# Mutating a minibinder against a bacterial nucleotidyltransferase domain

The binder covers a mixed surface: a glutamate-rich helix, an adjoining stretch bearing asparagine, proline and aromatic rings, and a nearby patch of lysine, alanine and aspartate. The target is a bacterial polymerase beta nucleotidyltransferase domain-containing protein, and the 73-residue minibinder meets it mainly with its second and third helices.

Target: MLGLSETELLTLRKVFTKFDAIEEVILFGSRAFGTHQKASDVDLAIKGKNIDLDTLAKLKYILEEETNLPYFFDVVIYDKISDKALKMAIDEGGIKIYMQEFKYA

Starting binder: SLREIFSRFSERELIAAKAFYAGLKRFAREILRDYRKQGLDESPAYKNVYIAHGILSGILKILYELIREKEAQ

Predicted complex (target, then binder):
């Protein structure tokens, strides 16, 4: 599904759980729209409170260097997207692959 | 074991090793992507590079953990 195996999706979600600031992750781009090729990058939009560029860089590093996933990742912060057409494409065609569970005190 | 060998490295040596193996892994990932572009992702060559990519991932995990341990001192 999405050009990603069930095991690969579980690996992604395990990485996302390491980041308290990341509340949702939405897959978009060719893999979400059904137009991807086998060589396509993995396009991710992350949603949450107080996501900054350090979080983005650390997430991309973990995905590319600490997992065995053989893909390149393009990661964007959803709330910082200025391109309204892109934001609408994510809203209408993006696929939510992760949602943070409620945290207890 | 490989962890035992690396544990004898200084922090500087571990950082240099990590940079070296990270470069090799990125190169392997580029090769894997190029094979997928050609439809060769079921070939023995692709599978061999994928195994190498996995080995490099394990090496980097060990190096990362050891660097964190030295920095926590």
């Amino acid at each position: 599904m999405l050009g990603l195996s069930e095991t690969e999706l579980l690996t992604l979600r395990k990485v996302f759980t390491k980041f308290d600031a990341i509340e949702e992750v939405i897959l978009f781009g060719s893999r979400a729209f059904g137009t991807h090729q086998k060589a396509s990058d993995v396009d991710l939009a992350i949603k949450g409170k107080n996501i900054d560029l350090d979080t983005l860089a650390k997430l991309k590093y973990i995905l590319e260097e600490e997992t065995n996933l053989p893909y390149f990742f393009d990661v964007v912060i959803y709330d910082k997207i200025s391109d309204k057409a892109l934001k609408m494409a994510i809203d209408e065609g993006g696929i939510k692959i992760y949602m943070q569970e409620f945290k207890y005190a | 074991s490989l962890r035992e060998i690396f544990s004898r490295f200084s922090e500087r040596e571990l950082i240099a090793a990590k940079a070296f193996y990270a470069g090799l892994k990125r190169f392997a990932r580029e090769i894997l992507r190029d094979y997928r572009k050609q439809g060769l992702d079921e070939s023995p060559a692709y599978k061999n590079v994928y195994i190498a990519h996995g080995i490099l991932s394990g090496i980097l995990k060990i190096l990362y953990e050891l660097i964190r341990e030295k920095e926590a001192q």

All structures and effects on binding here are computed, not measured. Each step mutates the parent sequence, meaning the best design so far.

## Step 1: tyrosine 64 to arginine

Binder Tyr64, in helix 3, grazes target Glu66. If we make it arginine, do we lose predicted affinity?

Prediction: No, we gain it. Arg64 lies against Glu66 and forms a salt bridge, which probably outweighs a hydrogen bond lost by binder Ser57. This becomes the parent sequence.

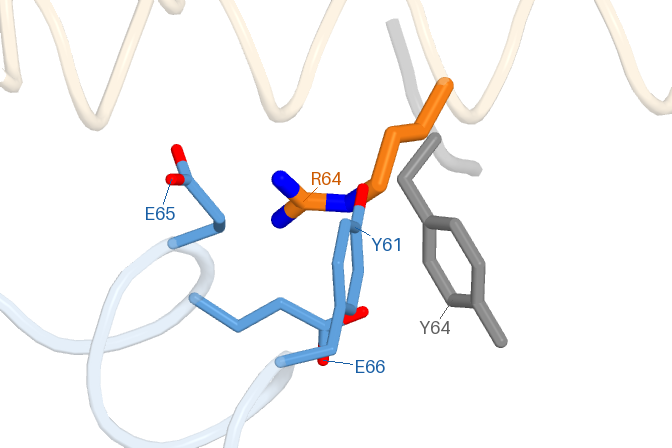
Tyrosine 64 (gray) to arginine (orange), with target Tyr61, Glu65 and Glu66 (blue). Dashes in these pictures mark polar contacts in a single prediction; some don't hold up in repeat predictions, and the text doesn't count them.

## Step 2: arginine 26 to alanine

Binder Arg26, in helix 2, rests on target Phe72. Does alanine disrupt the modelled association?

Prediction: Yes, association is disrupted, and the mutation is dropped. Ala26 makes no lasting contact, apparently being too short to reach the ring.

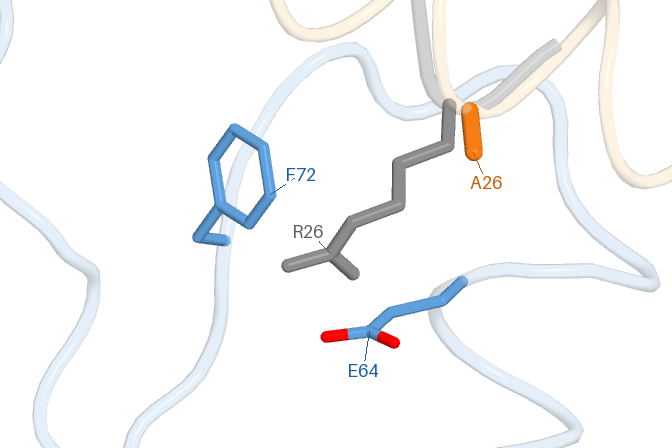
Arginine 26 to alanine, with target Glu64 and Phe72.

## Step 3: alanine 22 to valine

Binder Ala22, in helix 2, just reaches target Glu65. Is valine expected to be affinity-enhancing, affinity-reducing or neutral?

Prediction: Neutral. Val22 only brushes target Tyr61 and Glu65, probably burying little extra surface. The parent sequence stands.

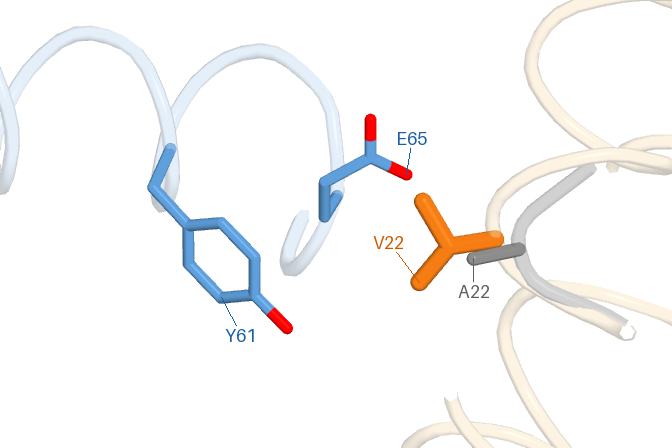
Alanine 22 to valine, with target Tyr61 and Glu65.

## Step 4: arginine 29 to serine

Binder Arg29, in helix 2, hydrogen-bonds to the backbone of target Glu64 and nestles against Glu64, Pro70, Tyr71 and Phe72. Does the serine variant retain, exceed or fall short of the parent sequence's predicted binding?

Prediction: It falls far short and is discarded. The binder cannot be placed reliably, suggesting that arginine's long, charged side chain anchors the interface.

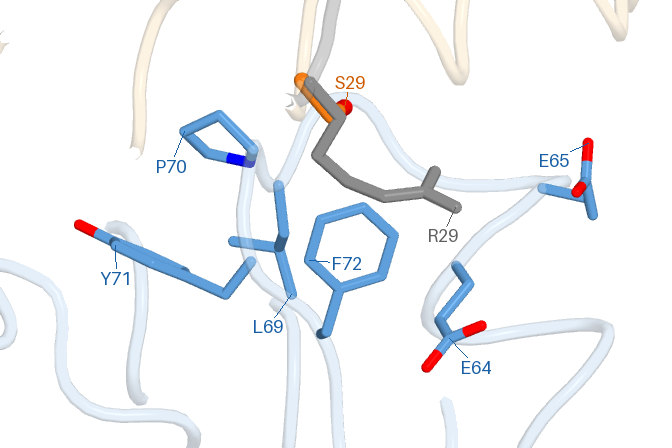
Arginine 29 to serine, with target Glu64, Pro70, Tyr71 and Phe72.

## Step 5: glutamate 30 to methionine

Binder Glu30, in helix 2, lies against target Phe72. If we make it methionine, do we lose computed affinity?

Prediction: No, we gain it, and the mutation is kept. Met30 touches the same ring, which likely prefers a nonpolar neighbour to a carboxylate.

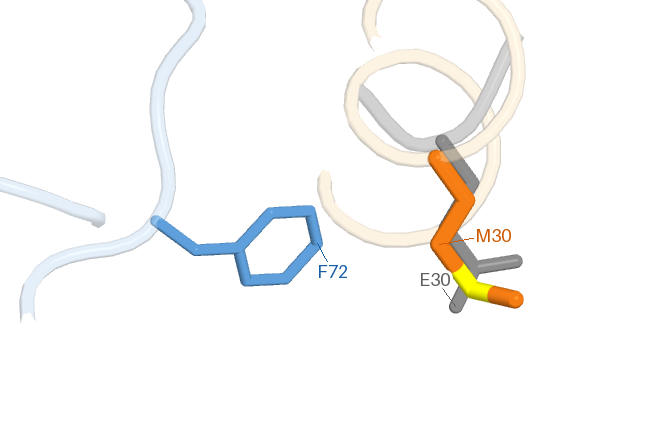
Glutamate 30 to methionine, with target Phe72.

## Step 6: arginine 36 to proline

Binder Arg36, in helix 2, hydrogen-bonds to the target backbone at Lys38 and Pro70 and leans on Lys38 and Tyr71, close to the like-charged target Arg31. Does proline disrupt the modelled association?

Prediction: Yes, severely, so arginine stays. Pro36 merely skims target Gln37 and Lys38. It cannot donate those hydrogen bonds and may also distort the helix.

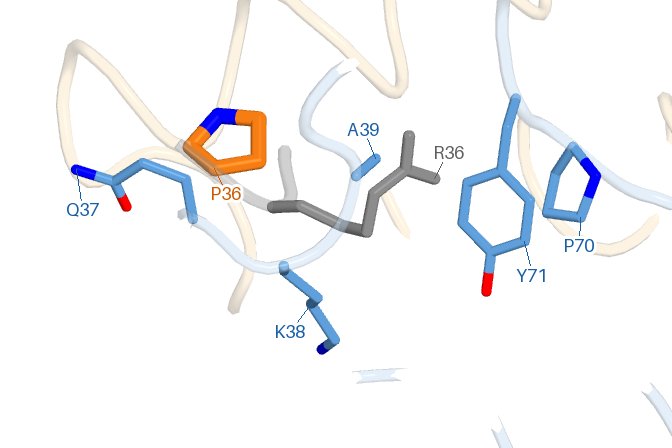
Arginine 36 to proline, with target Gln37, Lys38, Pro70 and Tyr71.

## Step 7: alanine 19 to lysine, phenylalanine 27 to arginine, arginine 64 to serine

Binder Ala19 and Phe27, in helix 2, have no stable target contact, while Arg64 pairs with target Glu66 and hydrogen-bonds to the Glu65 backbone. Are lysine, arginine and serine there expected to enhance affinity, reduce it or be neutral?

Prediction: Strongly affinity-reducing, and none is kept. Ser64 hydrogen-bonds to Glu66, while Lys19 and Arg27 stay off the target. The lost salt bridge or a fold unsettled without Phe27 could be responsible, but the effects cannot be separated.

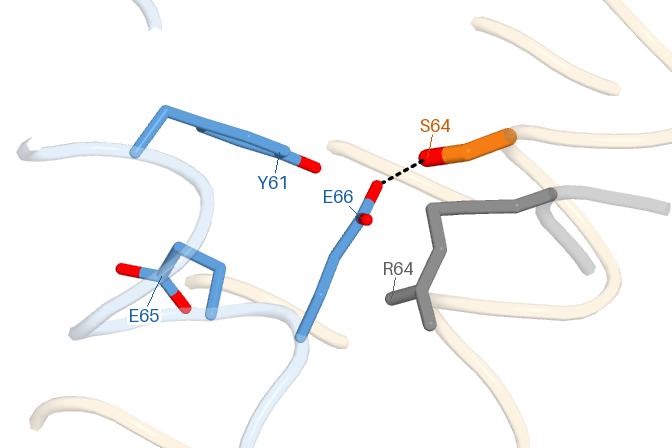
Arginine 64 to serine, with target Tyr61, Glu65 and Glu66.

## Step 8: arginine 36 to leucine

Binder Arg36 bridges the target backbone at Lys38 and Pro70. Does the leucine variant retain, exceed or fall short of the parent sequence's predicted binding?

Prediction: It falls far short and is dropped. Leu36 touches target Lys38 and Ala39 without hydrogen bonds, and binder Arg29 and Arg33 lose salt bridges. Since leucine suits helices, missing polar contacts plausibly explain both this result and proline's.

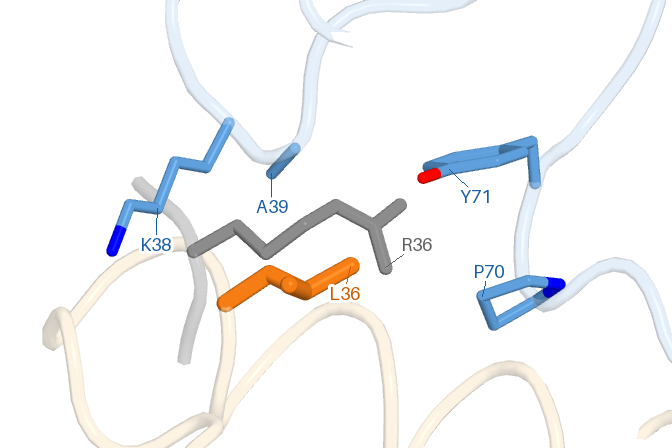
Arginine 36 to leucine, with target Lys38, Ala39, Pro70 and Tyr71.

## Step 9: lysine 25 to asparagine, arginine 26 to phenylalanine, tyrosine 50 to methionine

In binder helix 2, Lys25 hydrogen-bonds to the backbone of target Glu64, Glu65 and Thr67, and Arg26 meets target Phe72. In helix 3, Tyr50 covers target Pro70. If we make all three mutations, do we lose predicted affinity?

Prediction: Yes, it falls sharply, and the parent sequence stands. No dependable binding arrangement emerges. Asparagine may be too short to replace lysine's hydrogen bonds, though no single mutation can be blamed.

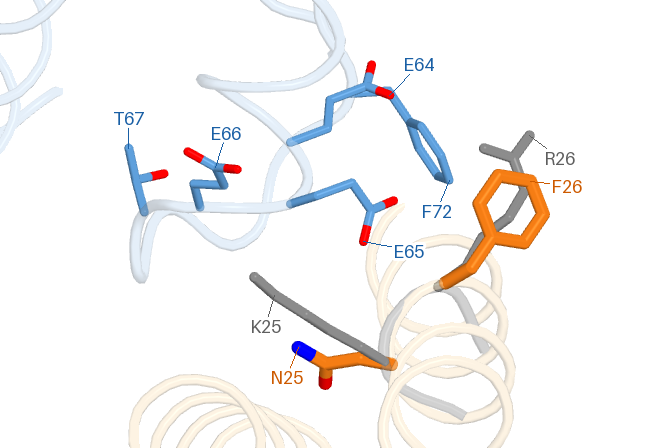
Lysine 25 to asparagine and arginine 26 to phenylalanine, with target Glu64, Glu65, Thr67 and Phe72.

## Step 10: alanine 22 to valine

The parent sequence now carries Met30, and its Ala22 still grazes target Glu65. Does valine disrupt the modelled association here?

Prediction: No, association is essentially unaffected, and alanine stays. Val22 settles against Glu65, but binder Arg64 loses its hydrogen bond there, perhaps an even trade.

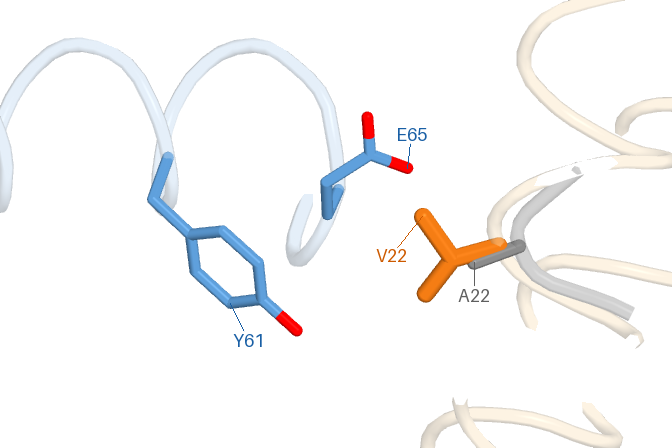
Alanine 22 to valine, with target Tyr61 and Glu65.

## Step 11: methionine 30 to isoleucine

Binder Met30 sits on target Phe72. Is isoleucine expected to be affinity-enhancing, affinity-reducing or neutral?

Prediction: Neutral, so methionine stays. Ile30 keeps the contact, suggesting that nonpolar character matters more here than exact shape.

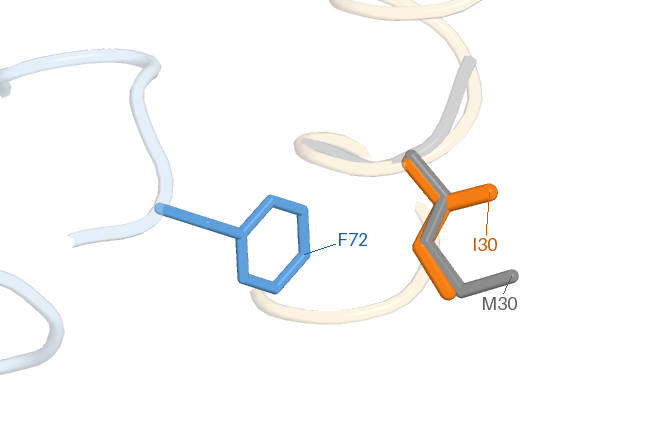
Methionine 30 to isoleucine, with target Phe72.

## Step 12: arginine 33 to glycine, histidine 53 to tyrosine, arginine 64 to valine

In binder helix 2, Arg33 pairs with target Asp41 and touches Phe72. In helix 3, His53 hydrogen-bonds to target Asn68, and Arg64 pairs with target Glu66. Does the triple variant retain, exceed or fall short of the parent sequence's computed binding?

Prediction: It falls far short and is discarded. Gly33 hardly reaches target Ala39, and Val64 meets target Tyr61. Tyr53 lies along target Asn68 through Pro70, hydrogen-bonding to the Leu69 backbone. The lost salt bridges probably outweigh these contacts, though each mutation's share is unknown.

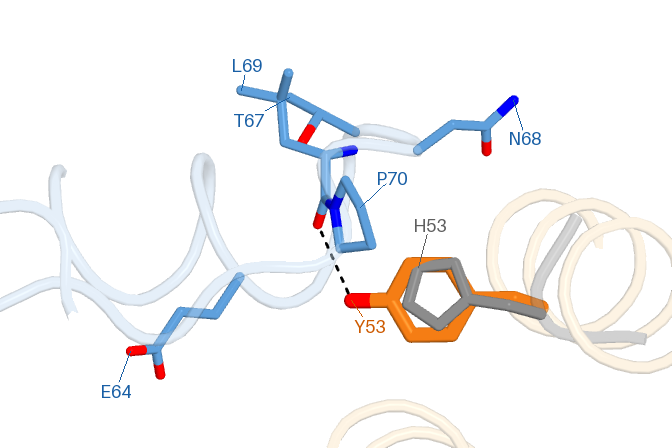
Histidine 53 to tyrosine, with target Asn68, Leu69 and Pro70.

## Step 13: lysine 37 to serine

Binder Lys37, in helix 2, rests against target Ala39. If we make it serine, do we lose predicted affinity?

Prediction: Yes, it falls, and serine is dropped. Ser37 scarcely contacts Ala39, so a longer side chain seems needed to cover that methyl group.

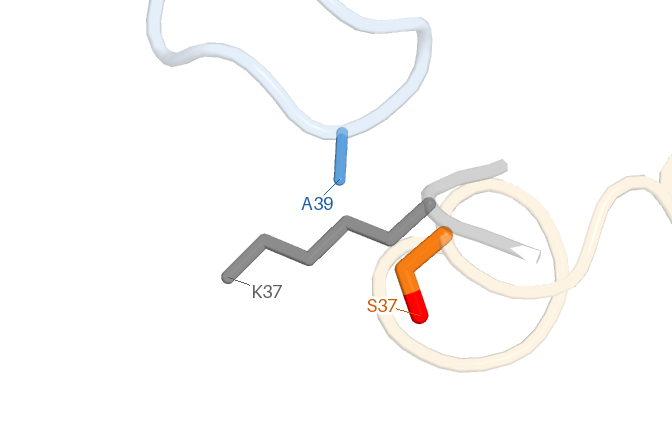
Lysine 37 to serine, with target Ala39.

## Step 14: lysine 18 to arginine, alanine 22 to valine, lysine 37 to glutamate

Along binder helix 2, Lys18 brushes target Tyr61, Ala22 grazes target Glu65, and Lys37 covers target Ala39. Do these mutations together disrupt the modelled association?

Prediction: No, association is promoted, and all three are kept. Arg18 still only brushes Tyr61, Val22 presses on Glu65, and Glu37 covers Ala39, now joined by binder Arg36. Glutamate might offset nearby positive charges. Valine alone is neutral, however, and neither other mutation is tested singly, so the gain belongs to the set.

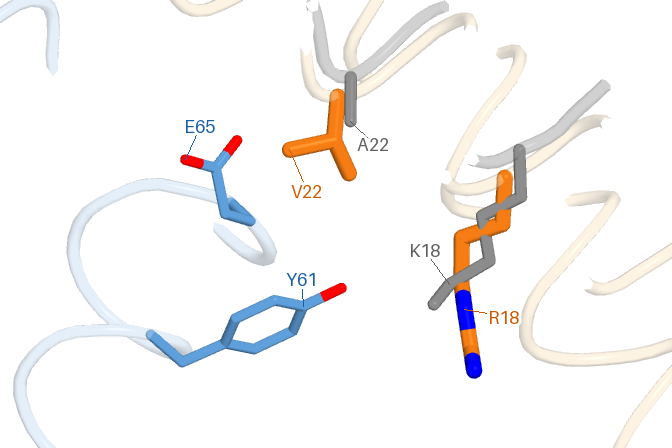
Alanine 22 to valine and lysine 18 to arginine, with target Tyr61 and Glu65.

## Step 15: histidine 53 to proline

Binder His53 lies against target Asn68 and hydrogen-bonds to it. Is proline expected to be affinity-enhancing, affinity-reducing or neutral?

Prediction: Strongly affinity-reducing, so histidine stays. Pro53 still touches Asn68, but the missing hydrogen bond and possible strain in helix 3 are likely costly.

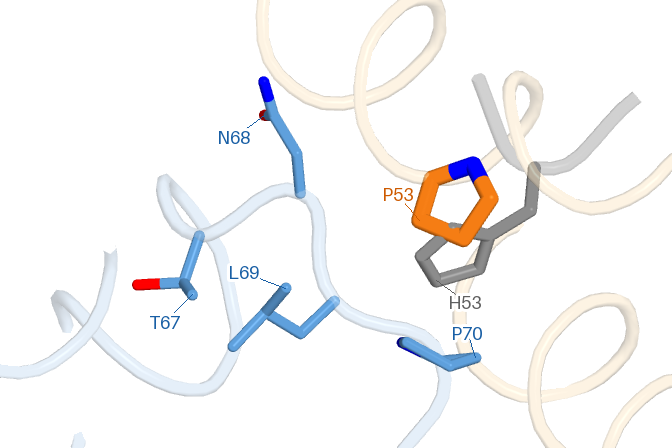
Histidine 53 to proline, with target Thr67, Asn68, Leu69 and Pro70.

## Step 16: valine 22 to lysine

Binder Val22 presses on target Glu65. Does the lysine variant retain, exceed or fall short of the parent sequence's predicted binding?

Prediction: It falls short, and valine stays. Lys22 touches Glu65 without forming a salt bridge, while binder Arg29 loses its bridge to target Glu64. Another positive charge may unsettle an already basic helix face.

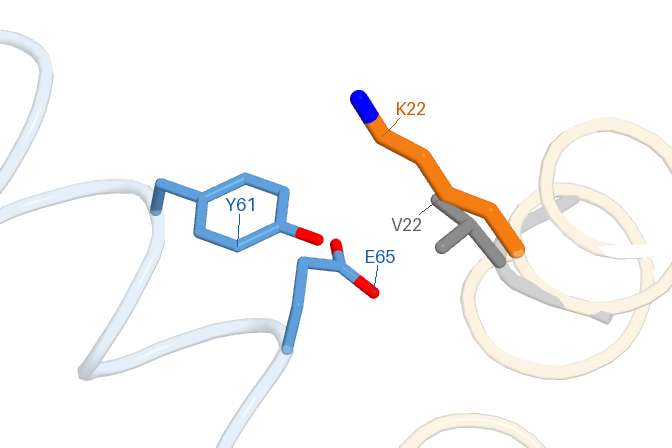
Valine 22 to lysine, with target Tyr61 and Glu65.

## The resulting design

The best design comes from step 14 and is predicted to bind far better than the start. It combines lysine 18 to arginine, alanine 22 to valine, glutamate 30 to methionine, lysine 37 to glutamate and tyrosine 64 to arginine.

Final binder: SLREIFSRFSERELIAARAFYVGLKRFARMILRDYREQGLDESPAYKNVYIAHGILSGILKILRELIREKEAQ

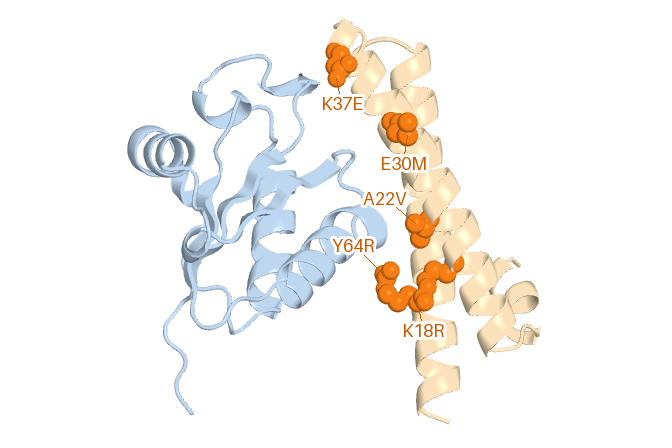
The whole complex, with the target pale blue, the binder pale orange and side chains that differ from the start as orange spheres.

## What this target wants from a binder

The predictions favor long, basic side chains that hydrogen-bond to the target's backbone, above all binder Arg29 and Arg36. Binder Lys25, Arg33 and Tyr50 also line the interface, but are tested only in combinations.

Around target Phe72, they favor a long side chain at binder position 26 and a nonpolar one at 30. Binder position 37 appears to need enough length to cover target Ala39, with either charge tolerated. Binder His53 suits target Asn68. Arginine is preferred to tyrosine at binder position 64, beside target Glu66, although the final model shows only packing there.

The predictions argue against proline in the contacting helices, short or nonpolar replacements for the anchoring arginines, and lysine at binder position 22, where a neighbouring target glutamate does not guarantee a salt bridge.